Minibinder design against a bacterial DUF433 domain-containing protein

The binder covers a mostly helical surface of a bacterial DUF433 domain-containing protein. Leucine, isoleucine, valine and methionine side chains make much of this surface nonpolar, with charged residues and a few loops alongside. Every structure here is modelled, and every statement about binding is a prediction from the modelled interface, not a measurement.

Target sequence: MAEINVLSVISRSPEVMGGTPVFLGTRVPVATLLDYLKAGDSINDFLAGFPTVTKDQVVVVIEGLGQQMMDGAALR

Starting binder, 75 residues: SKKISKKKLLKNIAKARLDVAGEDVDDDDDDDDAIIDAAARKFAEENGGWFVALVNSDLDDADAVISKFESVLAS

The binder meets the target mainly through helices 1, 3 and 4. Each mutant is made from the best design so far, called the parent, and compared with it. Residues belong to the binder unless marked as the target's.

The first mutant carries N47E, D63P, V72R and L73K. Loop residue Asn47 touches target Gln67. On helix 4, Asp63 meets target Lys38, Val72 rests on target Leu65, Gln68 and Met69, and Leu73 lies against target Pro21, Val30 and Leu65. Swapping in these residues is predicted to leave a much weaker binder. No reliable bound arrangement emerges. The likely trouble is two positive charges facing nonpolar surface, and proline may also disturb the helix.

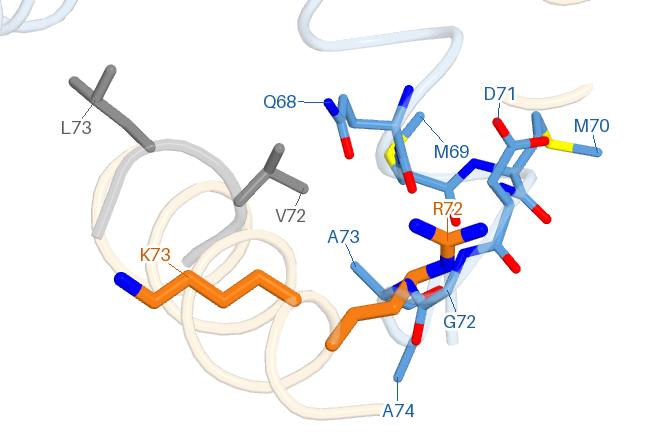
V72R and L73K on the parent's pose near target Gln68, Met69 and Met70, with old side chains gray, new ones orange and target residues blue. Dashes in these pictures mark polar contacts in a single prediction; the text counts only contacts that most of the models share.

The next mutant combines L9E, A16S, V20T and F69V. Along helix 1, Leu9 touches target Leu37, Ala16 target Ile43, and Val20 target Lys55 and Val59. Phe69 on helix 4 spans target Leu34, Leu65 and Met69. There is reason to expect that this set makes binding much weaker. The model cannot place the binder with confidence, plausibly because three nonpolar contacts turn polar while a large ring is lost.

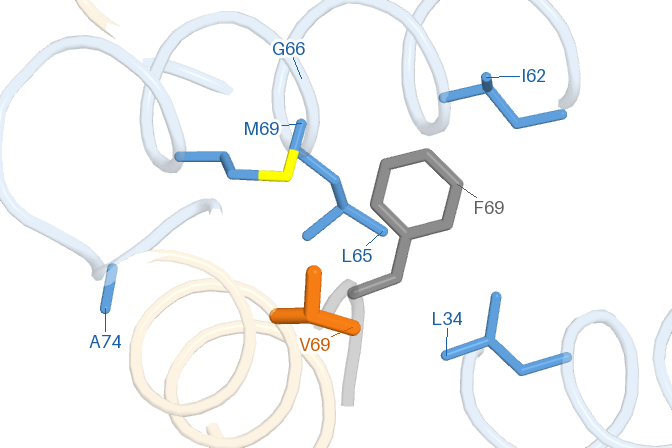
F69V on the parent's pose, with target Leu34, Ile62, Leu65 and Met69.

K2I, I13V, F69Y and E70V alter the same ring and three other sites. Loop residue Lys2 has no lasting contact, Ile13 on helix 1 touches target Ile62, and Glu70 on helix 4 forms a salt bridge with target Lys38 while lying near target Asp35. In comparison to the parent, this mutant shows a large loss of predicted affinity. Its pose is uncertain. Burying a tyrosine hydroxyl and giving up the salt bridge could both be costly.

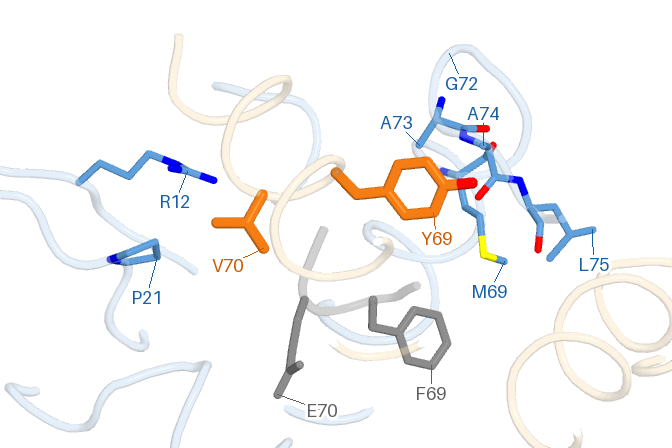
F69Y and E70V on the parent's pose, with target Arg12, Pro21 and Met69.

L59V, D63M, E70A and L73F follow. Loop residue Leu59 grazes target Leu75, Asp63 and Glu70 both meet target Lys38, and Leu73 adds a backbone hydrogen bond to target Arg12 to its nonpolar contacts. Predicted affinity for the target: much worsened. Val59 has no stable contact, Met63 stays on target Lys38, and Ala70 touches target Leu34. Phe73 reaches target Val6 and Ile10 but loses target Leu65 and the hydrogen bond. The new packing apparently does not repay the lost contacts, which include the salt bridge.

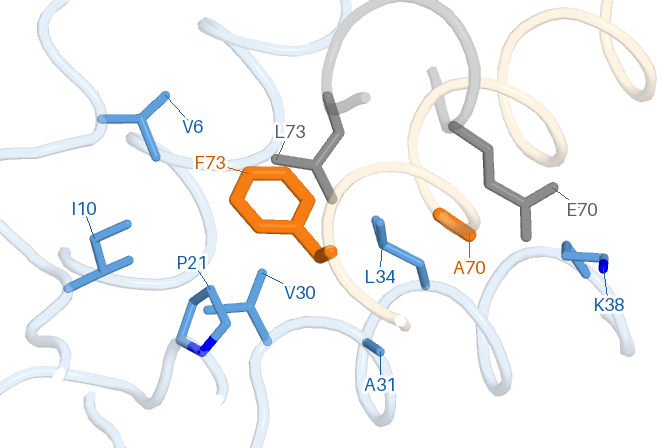
L73F and E70A with the parent laid onto the mutant's pose, near target Val6, Ile10, Leu34 and Lys38.

N47Q, W50T, A53I and L59I fall in and around helix 3. Trp50 covers target Ile62, Glu63, Gly66 and Met70, Ala53 touches target Met70, and Asn47 and Leu59 lie by target Gln67 and Leu75 respectively. Swapping in these four is expected to weaken binding. Thr50 and Ile53 only brush the target, Gln47 and Ile59 hold no contact, and the binder shifts, breaking the salt bridge from Asp19 to target Lys55. Threonine probably cannot fill the space left by the broad indole ring.

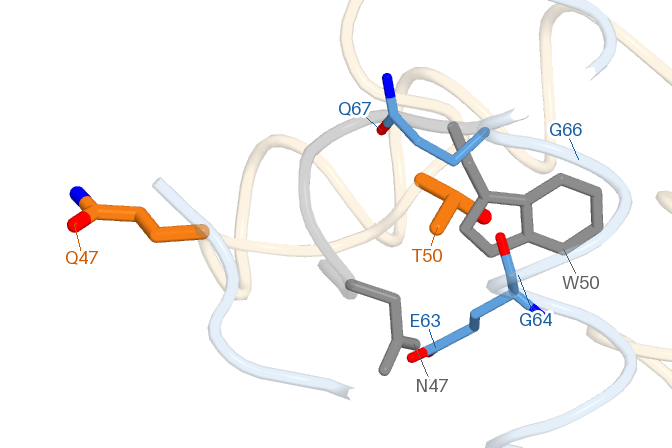
W50T and N47Q with the parent laid onto the mutant's pose, near target Glu63, Gly66 and Gln67.

Another mutant brings G48M, I66V, F69M and V72W. The backbone of loop residue Gly48 hydrogen-bonds to target Gln67, Ile66 on helix 4 sits against target Leu34, Leu37 and Lys38, and Phe69 and Val72 share target Leu65 and Met69. There is reason to expect weaker binding. Met48 trades the hydrogen bond for contact with target Ile4 and Glu63, while Val66 keeps its partners. The binder's new Met69 holds only target Leu65, and Trp72 exchanges target Met69 for target Leu75. Thinner coverage of the nonpolar patch is a likely cause.

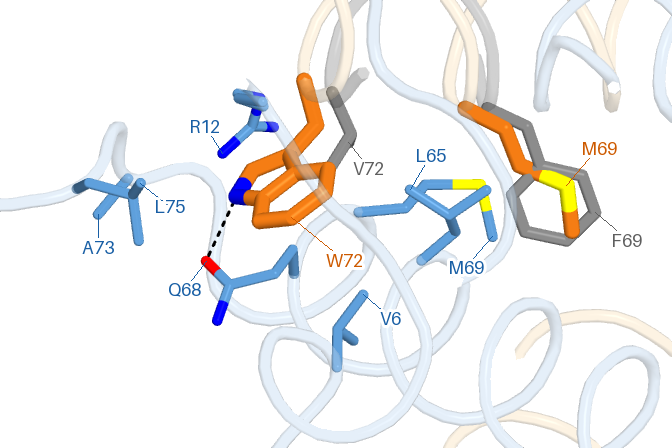
V72W and F69M beside target Leu65, Gln68, Met69 and Leu75.

R17Y, K68A, E70D and L73I come next. Arg17 on helix 1 pairs with target Glu63, as Glu70 does with target Lys38. Lys68 on helix 4 touches target Met69 and hydrogen-bonds to the backbone of target Ala74, and Leu73 sits by target Pro21 and Val30. Compared with the parent, the mutant shows a loss of modelled affinity. Ile73 keeps the leucine's contacts and Tyr17 hydrogen-bonds to target Glu63, but Ala68 and Asp70 hardly reach the target. Losing both salt bridges may account for the decline.

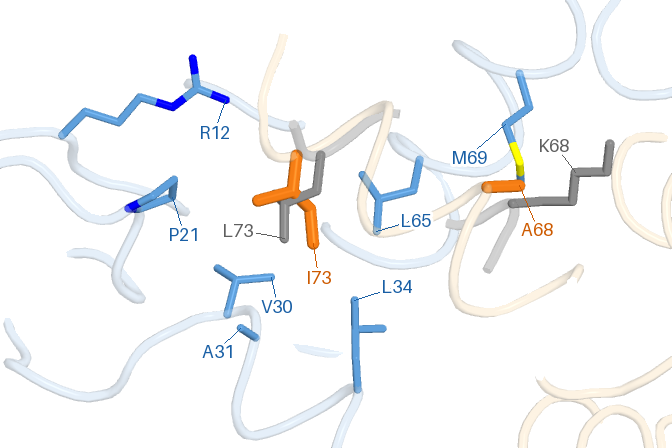
L73I and K68A with target Arg12, Pro21, Val30, Leu65 and Met69.

The next set is I4V, D19E, E46K and K68L. Loop residue Ile4 touches target Gly40, Asp19 on helix 1 pairs with target Lys55, loop residue Glu46 has no regular partner, and Lys68 meets target Met69 and Ala74. Predicted affinity for the target: improved. This mutant becomes the parent. Val4 touches target Ala39 as well as Gly40, Glu19 retains the salt bridge, Lys46 stays free, and Leu68 rests on target Met69. Leucine may suit that methionine better than a charged side chain does, though no single replacement can be credited.

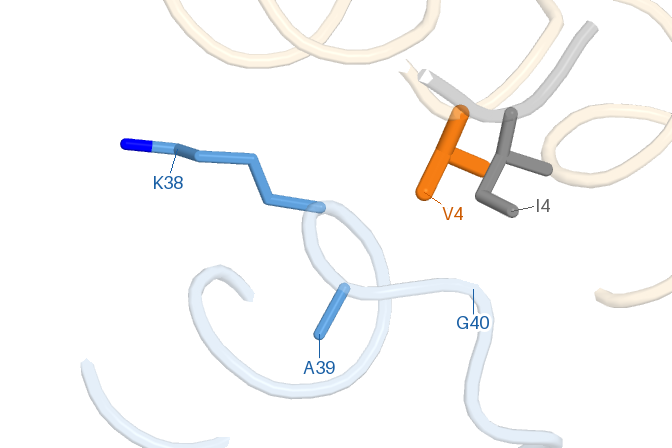
I4V beside target Lys38, Ala39 and Gly40.

L9A, A16L, V20A and A21D all lie on helix 1. Leu9 touches target Leu37, Ala16 only target Ile43, and Val20 target Lys55, Asp56 and Val59, while Ala21 is off the interface. Swapping in this set is predicted to give a stronger binder, and all four are carried forward. Leu16 reaches target Ile43, Lys55, Val58, Val59 and Ile62. Ala9 and Ala20 now just skim the surface, Asp21 makes no lasting contact, and Asp63 gains a salt bridge to target Lys38. Leucine probably fills a nonpolar hollow, perhaps helped by its smaller neighbours.

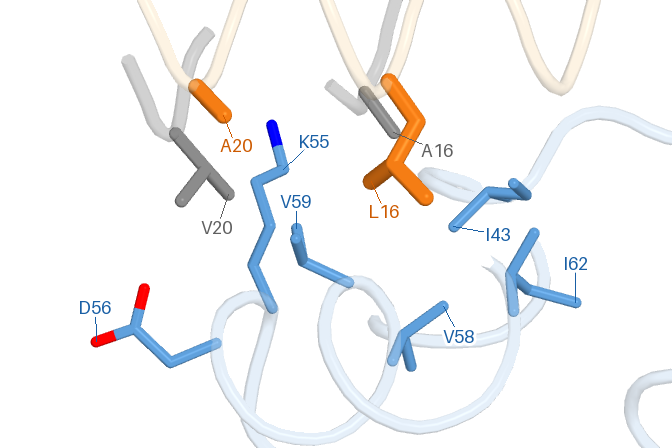
A16L and V20A with target Ile43, Lys55, Val58, Val59 and Ile62.

A62Q and L68N change helix 4, where Ala62 touches target Lys38 and Leu68 touches target Met69. There is reason to expect that the pair makes binding much weaker. Both partners remain, and Gln62 even adds a hydrogen bond to the backbone of target Lys38, but Asn12 loses its bond to target Gly40 and Ile13 leaves target Ile62. A polar amide may be a poor match for methionine, although the contacts do not fully explain so large a drop.

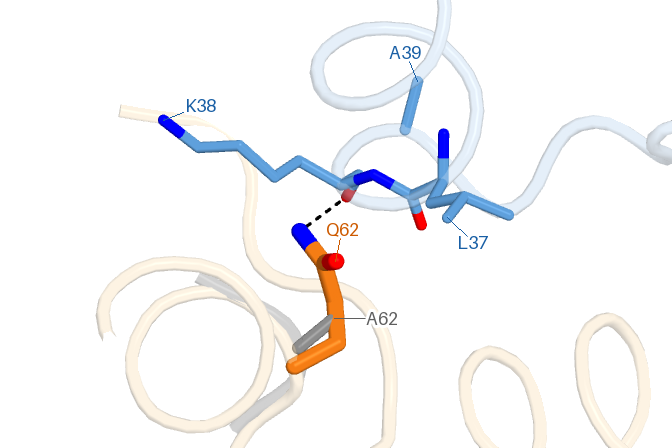
A62Q beside target Leu37, Lys38 and Ala39.

K8A and V72Y replace Lys8, which reaches from helix 1 to target Gly40, and Val72, which sits on target Leu65, Gln68 and Met69. In comparison to the parent, this mutant shows lower predicted affinity. Ala8 falls out of contact, Tyr72 loses target Leu65, and Phe69 loses target Leu34. The ring may be too bulky for the valine's place.

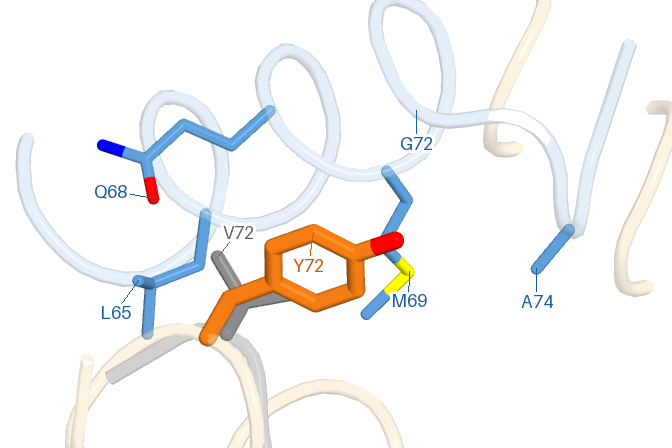
V72Y with target Leu65, Gln68 and Met69.

V72Y also appears with V4S, N12H and I66E. Val4 touches target Ala39, Asn12 on helix 1 hydrogen-bonds to the backbone of target Gly40 and Asp41, and Ile66 lies on target Leu34, Leu37 and Lys38. Computed affinity for the target: much worsened. The model finds no dependable complex. A carboxylate facing two leucines is a plausible cause, on top of the tyrosine's bulk.

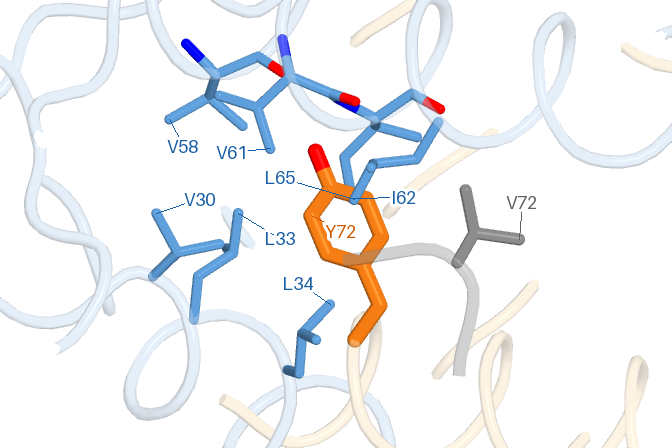
V72Y on the parent's pose, with target Val30, Leu34, Ile62 and Leu65.

K2P and D32Y change Lys2 in the opening loop and Asp32 on helix 2, neither of which holds a contact with the target. Swapping in the pair is predicted to leave a stronger binder, which becomes the parent. Pro2 and Tyr32 also stay off the interface, so contacts do not explain the gain. An effect on the binder's own fold is possible.

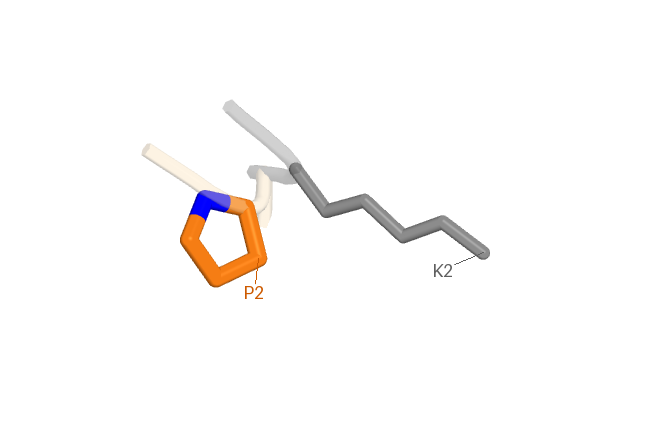
K2P, with no target residue near enough to be drawn.

L68K and V72L return to helix 4, where Leu68 and Val72 share target Met69 and the valine also meets target Leu65 and Gln68. There is reason to expect much weaker binding. Lys68 has no stable contact, and Leu72 keeps only target Gln68. The loss of nonpolar packing probably matters, and even leucine may be too long at position 72.

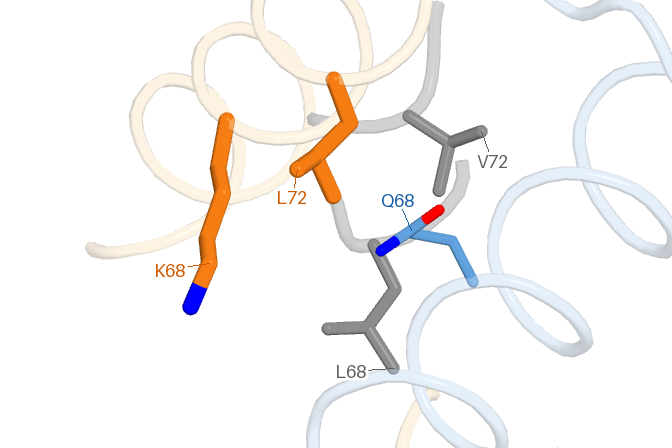
V72L and L68K near target Gln68, with the parent laid onto the mutant's pose.

V4M, E19D, I66V and S75K are spread along the chain. Val4 touches target Ala39 and Gly40, Glu19 pairs with target Lys55, Ile66 covers target Leu34, Leu37 and Lys38, and terminal Ser75 grazes target Arg12. Relative to the parent, the mutant shows a large loss of predicted affinity. Met4 leaves the target, while Asp19, Val66 and Lys75 keep their partners. A released loop and looser packing at position 66 may contribute, but the contact changes are modest for such a fall.

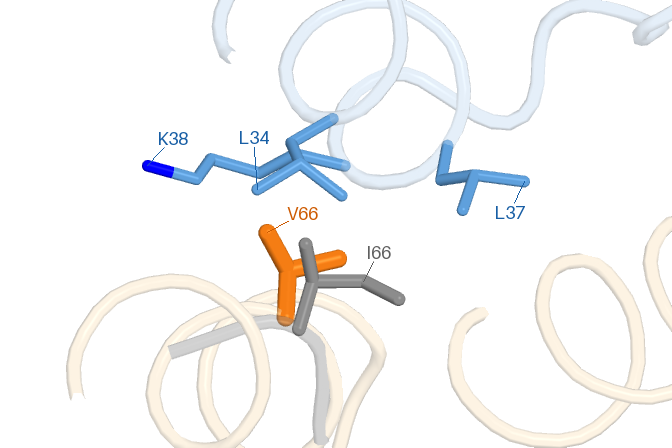
I66V against target Leu34, Leu37 and Lys38.

V4I, A9L, N12H and R17L affect the opening loop and helix 1. Val4 and Asn12 meet the target around its Gly40, Ala9 skims target Leu37, and Arg17 pairs with target Glu63. Predicted affinity for the target: worsened. Ile4 keeps the valine's contacts and Leu9 settles on target Leu37. His12 loses the hydrogen bond to target Asp41, and Leu17 touches target Glu63 without balancing its charge. These polar losses may outweigh the added packing, even though Lys46 takes up a salt bridge to target Glu63.

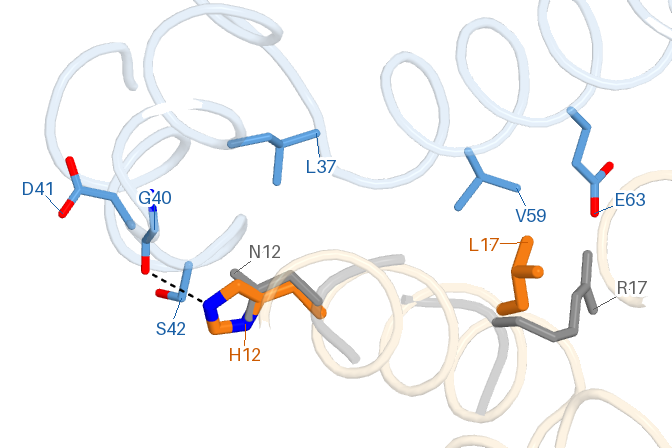
N12H and R17L with target Gly40, Asp41, Ser42 and Glu63.

V4L, A62S, E70D and L73R form the next mutant. Val4 lies on target Ala39 and Gly40, Ala62 and Glu70 meet target Lys38, and Leu73 nestles against target Pro21, Val30 and Leu65. Swapping in these residues is expected to leave a much weaker binder. No trustworthy pose results. Arginine probably suits that nonpolar site poorly, and the shorter aspartate may fall short of target Lys38.

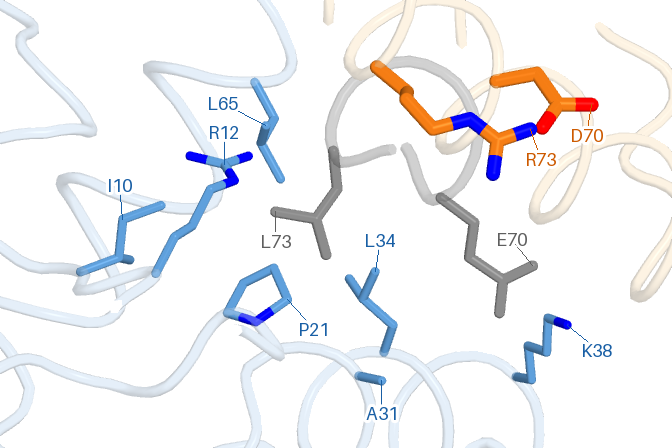
L73R and E70D on the parent's pose, with target Arg12, Pro21, Lys38 and Leu65.

The best design overall is the K2P and D32Y mutant, which inherits I4V, D19E, E46K and K68L together with L9A, A16L, V20A and A21D. It is predicted to bind far better than the starting binder, and its interface is modelled with confidence.

Final sequence: SPKVSKKKALKNIAKLRLEADGEDVDDDDDDYDAIIDAAARKFAEKNGGWFVALVNSDLDDADAVISLFESVLAS

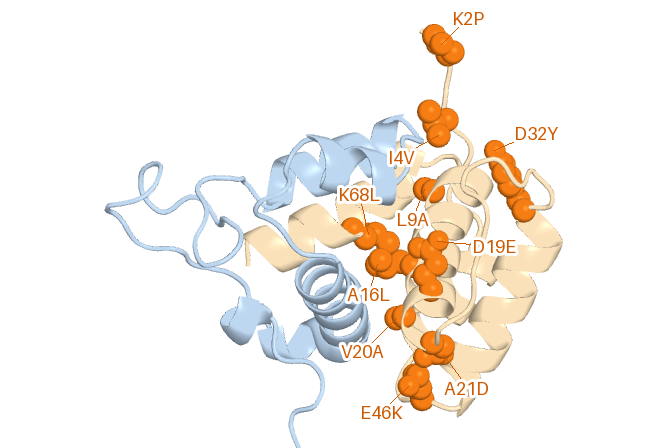
The whole final complex, with the target pale blue, the binder pale orange and side chains that differ from the start as orange spheres.

Because replacements always come in groups, preferences at single positions are inferences. The predictions favor a closely fitted nonpolar face on helix 4: Ile66 on target Leu34 and Leu37, Leu68 on target Met69, Phe69 and a compact Val72 on target Leu65 and Met69, and Leu73 by target Pro21 and Val30. They also favor the broad Trp50 over target Gly66 and Met70, and Leu16 among target Ile43, Val58, Val59 and Ile62, accompanied by alanines at 9 and 20 and valine at 4.

Around this core, the predictions favor Asn12 bonding to the target's loop backbone, Arg17 opposite target Glu63, Glu19 opposite target Lys55, and Asp63 and Glu70 around target Lys38. They disfavor charged or polar groups on the nonpolar face, smaller side chains at 50, 66 and 69, larger ones at 72, and replacements that give up the surrounding salt bridges and hydrogen bonds.